The target is the UPF0102 protein DRH89_03790 from Candidatus Cloacimonadota, or possibly one domain of it: MINNIKRIGTEGEKKAKDFLISNNYKIIKTNFHSPYGEIDIIAQDGEILVFIEVKTRSSDLDSALNSISISKRKKISKTASYFLSKNDAFYDVFTRFDVIIILNSRTHTSLKHIKEAFVPTF

The starting design is a 64-residue helical minibinder: MSLNLSDEEFREIVREVAREGNALEVARKYLESGKVESAEALMQKIAAFLMEASGDELERVFSQ

Computed backbone of the complex, before any changes:
């Protein structure tokens, strides 16, 4: 049985993907893995290659789960560099790092897309 | 580097980021107006909040 945290994250990633498609993003990869970490969604917004972290939270039952450490943004940055090094089709494109927040409550789910949420750290 | 922002001032900035949908643009606005000394430091603080905050904290910010 997948624990609640993993299941909630998977549902949130699906909502984020559907939102991006409905906003004319082209999905390139989901759940991209590198030796340095993972990126939840890689997509194109026109000519811009966007690296997207999806955060799913519940306002009614958030536990004392460990927050994502500062090193997570560094891991995302390194994973983005890895992706670019393996995909010469994206040589010399502009990149962007976004966060999508899925917030679940008892009565509804909301989605906030924060573009350019952080700059890469290498 | 220090931002010299109260907790409430920072929460107001995050609300603005949520409304505008772009953290870099908001951070640059605050640098240009002189309210912060570093857009990069403000971006780091915003990113940390967005990625580390509890659902309760996020709901309080986004519900404004």
């Amino acid at each position: 049985m997948i624990n609640n945290i993993k299941r909630i994250g998977t549902e949130g990633e699906k909502k984020a993907k559907d939102f991006l498609i409905s906003n004319n993003y082209k999905i390139i990869k989901t759940n991209f893995h590198s030796p340095y970490g993972e990126i939840d969604i890689i997509a194109q917004d026109g000519e811009i290659l966007v690296f997207i972290e999806v955060k799913t939270r519940s306002s009614d039952l958030d536990s004392a789960l460990n927050s994502i450490s500062i090193s997570k943004r560094k891991k995302i940055s390194k994973t983005a560099s890895y992706f670019l090094s393996k995909n010469d089709a994206f040589y010399d494109v502009f990149t962007r790092f976004d966060v999508i927040i899925i917030l679940n409550s008892r009565t509804h789910t909301s989605l906030k897309h924060i573009k350019e949420a952080f700059v890469p750290t290498f | 580097m220090s931002l010299n922002l109260s907790d409430e001032e920072f929460r107001e900035i995050v609300r603005e980021v949520a409304r505008e949908g772009n953290a870099l643009e908001v951070a640059r606005k605050y640098l240009e107006s002189g309210k912060v000394e570093s857009a990069e430091a403000l971006m780091q603080k915003i990113a940390a909040f967005l990625m580390e905050a509890s659902g309760d904290e996020l709901e309080r910010v986004f519900s404004q």

The site combines target strands bearing I101, L103, K112 and I114, a loop running from K115 to F118, and a helix bearing K72 and R73. The binder's helices 1, 3 and 4 lie against these surfaces, while the turn into helix 2 forms backbone hydrogen bonds with the loop. All structures and outcomes here are computed, not measured. Each mutant is built on and compared with the best design so far, the incumbent, and every mutation is in the binder.

Think of F62E, in helix 4, as a downgrade to predicted binding. F62 rests against the target's I101, L103 and K112, whereas the mutant cannot be placed on the target with confidence. Glutamate could in principle pair with the lysine, but putting a charge against a largely hydrophobic patch probably costs more.

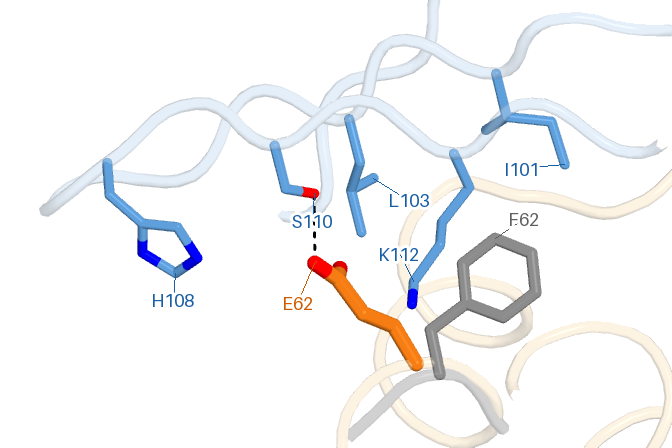
F62E near the target's I101, L103 and K112, with the old side chain gray, the new one orange and target residues blue. These views use one predicted model apiece and draw its polar contacts as dashes; a bond that most other predictions lack is treated as absent in the text.

Relative to the incumbent, A18E in helix 1 leaves the predicted association about the same. Alanine only grazes the target's I114, while glutamate reaches K112 and forms a salt bridge. The backbones of binder M51 and A53 also gain hydrogen bonds to the target's R57. Polar gains may merely offset the loss of contact with water, and the starting design stays.

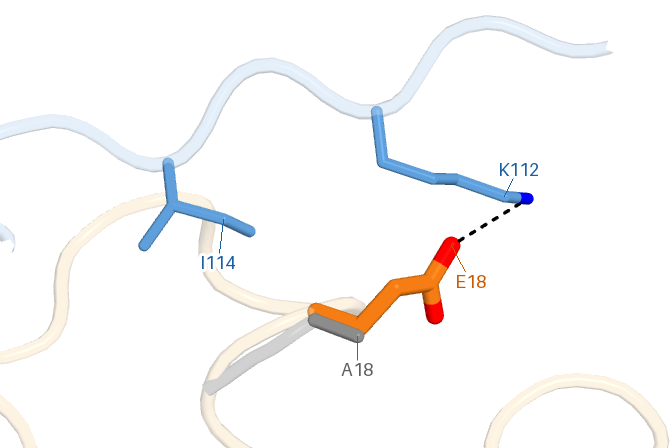
A18E beside the target's K112 and I114.

In silico, the affinity of L58M, in helix 4, is on par with the incumbent's. Methionine keeps leucine's contacts with the target's I101 and L103 and adds R57, and the same backbone bonds to R57 appear. Either hydrophobic chain seems adequate, so leucine remains.

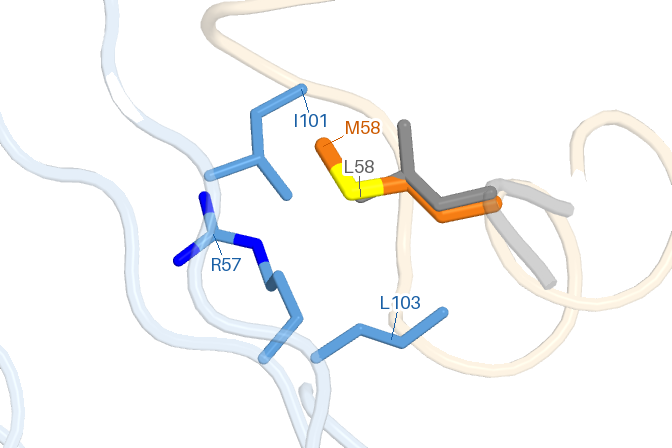
L58M with the target's R57, I101 and L103.

Modeled next is M43Y in helix 3, which appears to impair binding. Methionine leans on the target's F118, but with tyrosine no reliable arrangement of the complex emerges. The large, rigid ring may fit poorly where a flexible chain can adapt.

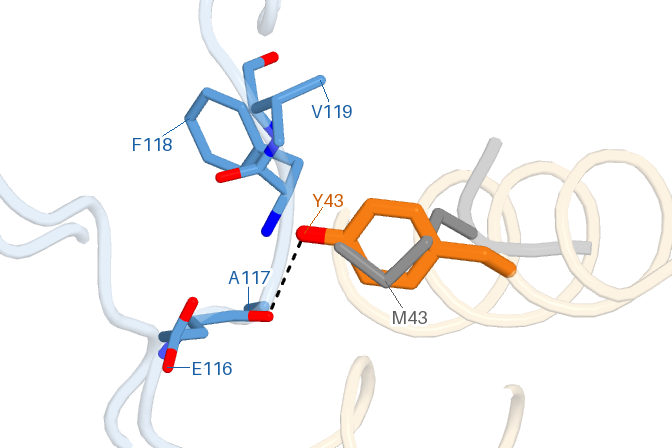
M43Y by the target loop from E116 to V119.

M51F, also in helix 3, is predicted to bind far more strongly than the incumbent. Methionine contacts the target's E53 and K72. Phenylalanine retains these and extends to S69, R73, I76, V99 and F118, while binder E52 gains a hydrogen bond to S69. The ring likely fills a pocket between the target's helix and strands, lined by hydrophobic residues and the carbon stems of charged ones. M51F becomes the incumbent.

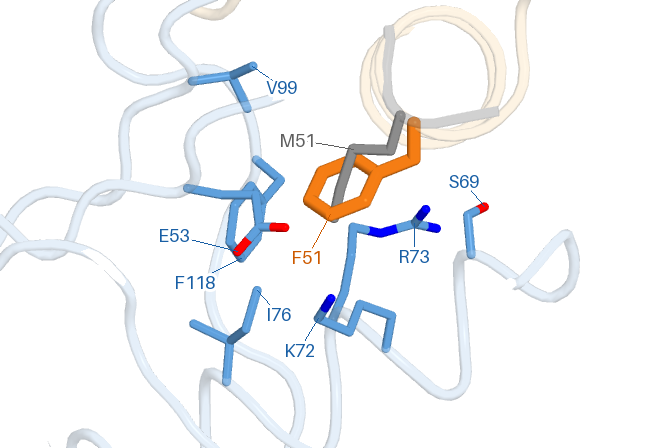
M51F among the target's E53, S69, K72, R73, I76, V99 and F118.

Think of F62L as a step down in computed binding. Leucine keeps the target's I101 and K112 but loses L103. Hydrophobicity alone seems insufficient here, perhaps because the smaller side chain covers less of the strand surface.

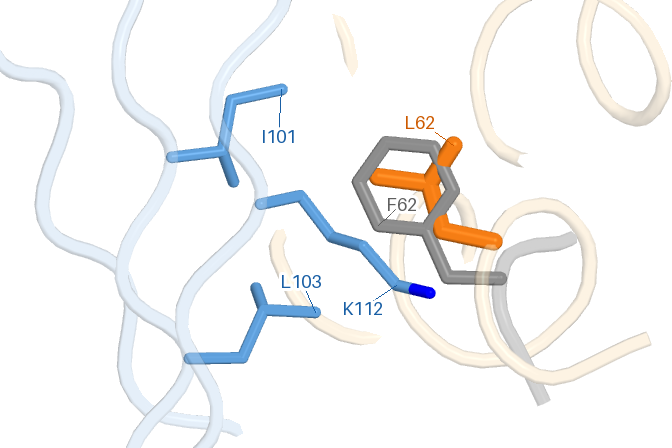
F62L against the target's I101, L103 and K112.

Relative to the incumbent, S63N in the binder's tail does not alter the modeled association appreciably. Serine has no lasting contact, and asparagine only brushes the target's L103 and S110. The position is probably too peripheral for this exchange to matter, and serine stays.

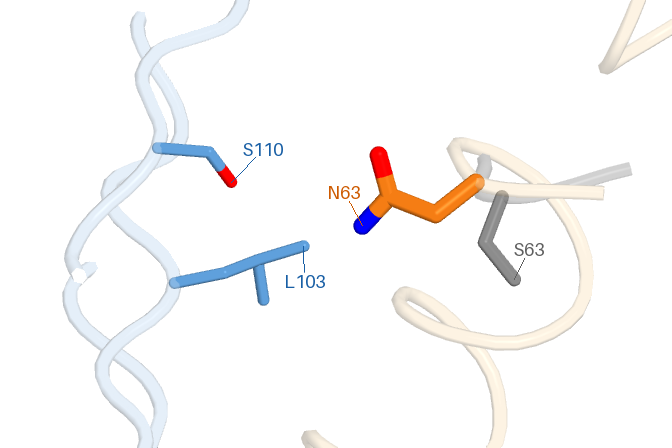
S63N near the target's L103 and S110.

In silico, the affinity of A18Q is level with the incumbent's. Glutamine trades alanine's faint touch on the target's I114 for contact with K112. As with glutamate, reaching this lysine brings no evident benefit, so alanine is kept.

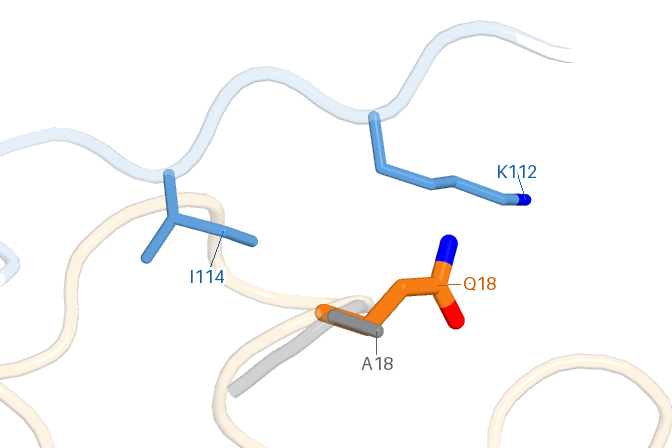
A18Q alongside the target's K112 and I114.

When F62V is modeled, it appears to weaken binding. Valine contacts the target's L103 and K112 but misses I101. Binder A47 gains contact with the target's F118, while binder L58 loses R57 and L103. The short, branched side chain may unsettle the seating of helix 4.

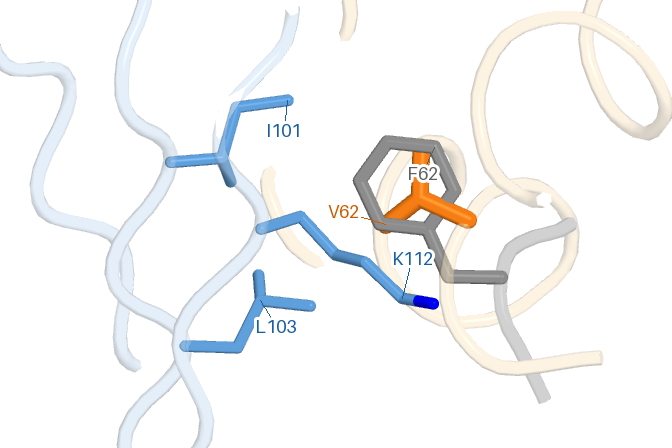
F62V facing the target's I101, L103 and K112.

L24F, in helix 2, is expected to bind about as strongly as the incumbent. Both residues lie against the target's E116 and form a backbone hydrogen bond with it, although neighboring binder N22 loses its packing against E116. The ring finds no new partner and is not retained.

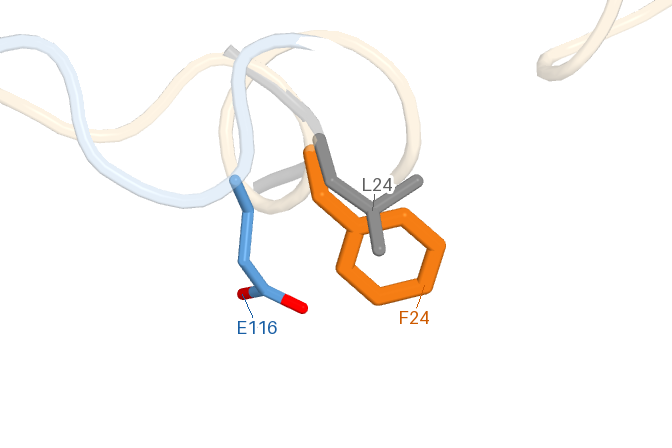
L24F next to the target's E116.

Think of L24Y as a neutral mutation for predicted binding. Tyrosine preserves the same packing and backbone bond with the target's E116. This position seems to work mainly through its backbone, which all these residues share, and leucine stays.

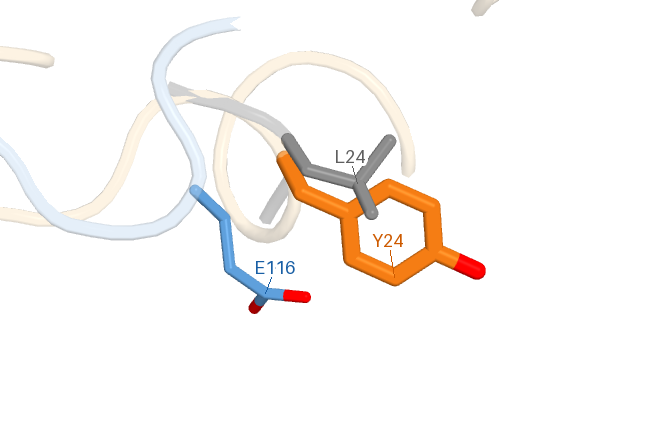
L24Y next to the target's E116.

Relative to the incumbent, F62Y weakens the computed association. Tyrosine touches the target's I101, L103 and K112 just as phenylalanine does, so the contacts do not explain the decline. The added hydroxyl may be unwelcome on this nonpolar patch.

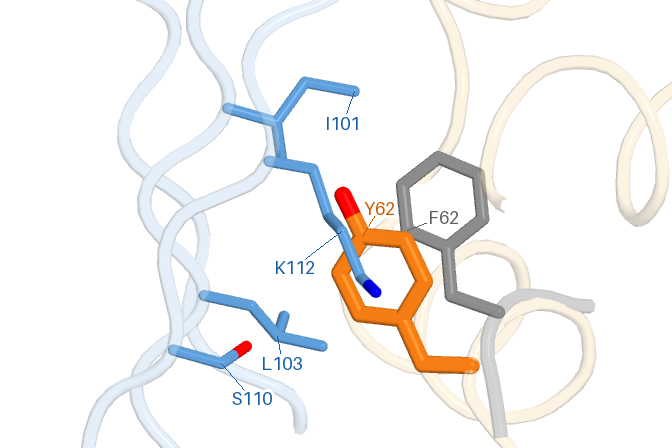
F62Y with the target's I101, L103, S110 and K112.

In silico, the affinity of A48D, in helix 3, improves over the incumbent's. Alanine just skims the target's S69 and R73. Aspartate sits against S69, hydrogen-bonds to it and forms a salt bridge with R73, while binder E52 gives up a hydrogen bond to S69. A short acidic side chain appears well matched to this polar, basic edge of the pocket. A48D joins M51F in the incumbent.

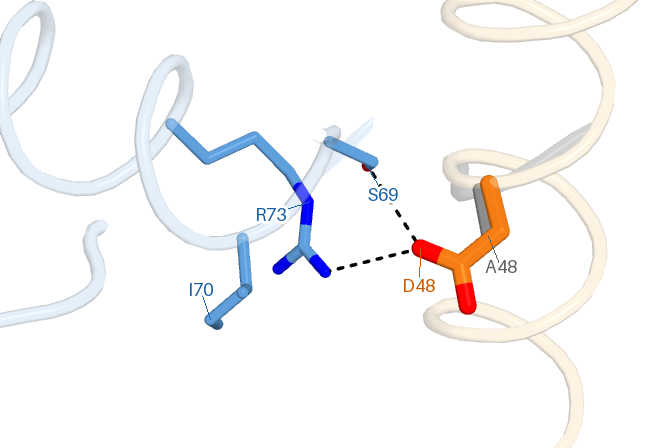
A48D at the target's S69, I70 and R73.

Modeling D56E in helix 4 suggests that binding is essentially unaffected. Aspartate lightly touches the target's S59, and the longer glutamate grazes S58 as well. Neither makes a firm interaction, and aspartate remains.

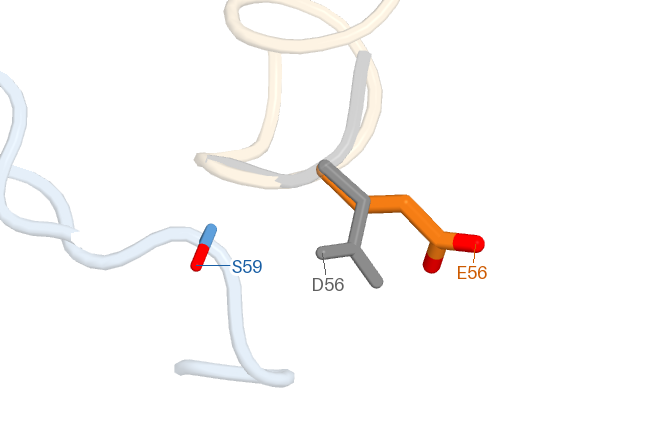
D56E near the target's S59.

F62Y, now tested with D48 present, is predicted to bind less strongly than the incumbent. In this background phenylalanine contacts the target's I101 and K112, and tyrosine keeps only K112. The repeated decline supports the idea that this surface disfavors the hydroxyl.

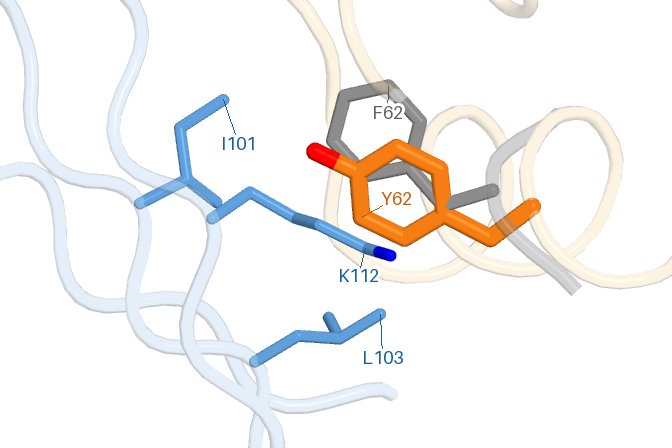
F62Y by the target's I101, L103 and K112.

Think of M43H as neither a gain nor a loss for predicted binding. Histidine keeps methionine's contact with the target's F118, adds A117 and hydrogen-bonds to the backbone of E116 and A117. Binder L50 and A53 gain backbone bonds to the target's K55, while binder A23 loses contact with A117. This smaller ring is tolerated where tyrosine was not, though in a different background, and methionine stays.

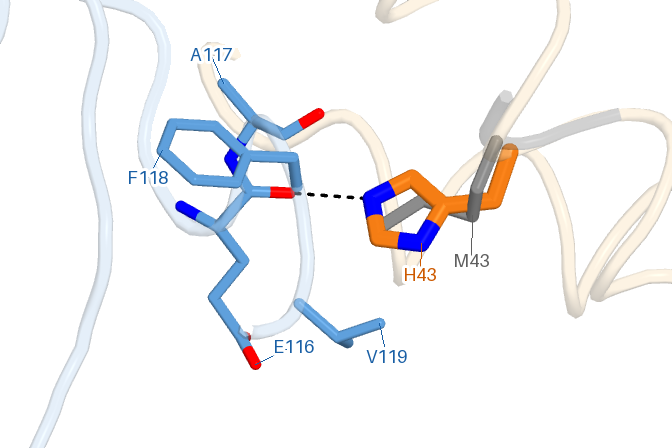
M43H along the target loop from E116 to V119.

The best design carries M51F and A48D, has a confidently modeled interface and is predicted to bind far more strongly than the start: MSLNLSDEEFREIVREVAREGNALEVARKYLESGKVESAEALMQKIADFLFEASGDELERVFSQ

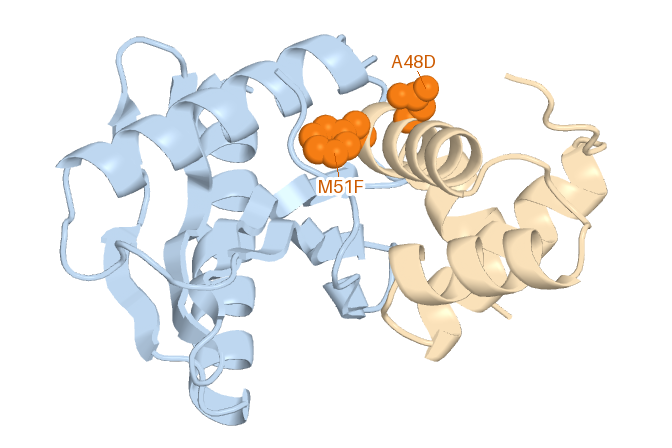
The final complex, with the target pale blue, the binder pale orange and the side chains changed at positions 48 and 51 as orange spheres.

The predictions favor phenylalanine at binder position 51, filling the pocket by the target's I76, V99 and F118, and aspartate at 48, engaging S69 and R73. They also favor phenylalanine at 62, over the target's I101 and K112, with leucine or methionine at 58 covering I101 and L103. Binder V17 and L50 supply hydrophobic contact with the target's I114, and the backbone of binder G21, A23 and L24 pairs with K115 and E116, though those hydrophobic contacts and backbone bonds were not directly challenged. Position 43 accepts methionine or histidine beside the target's F118.

The predictions argue against tyrosine at 43 and against a charged, smaller or hydroxyl-bearing replacement at 62. The mutations tried at 18, 24, 56 and 63 make little computed difference, even when they add a salt bridge. What this target appears to want is well-fitted aromatic packing, supported by an acidic group at the rim of its pocket.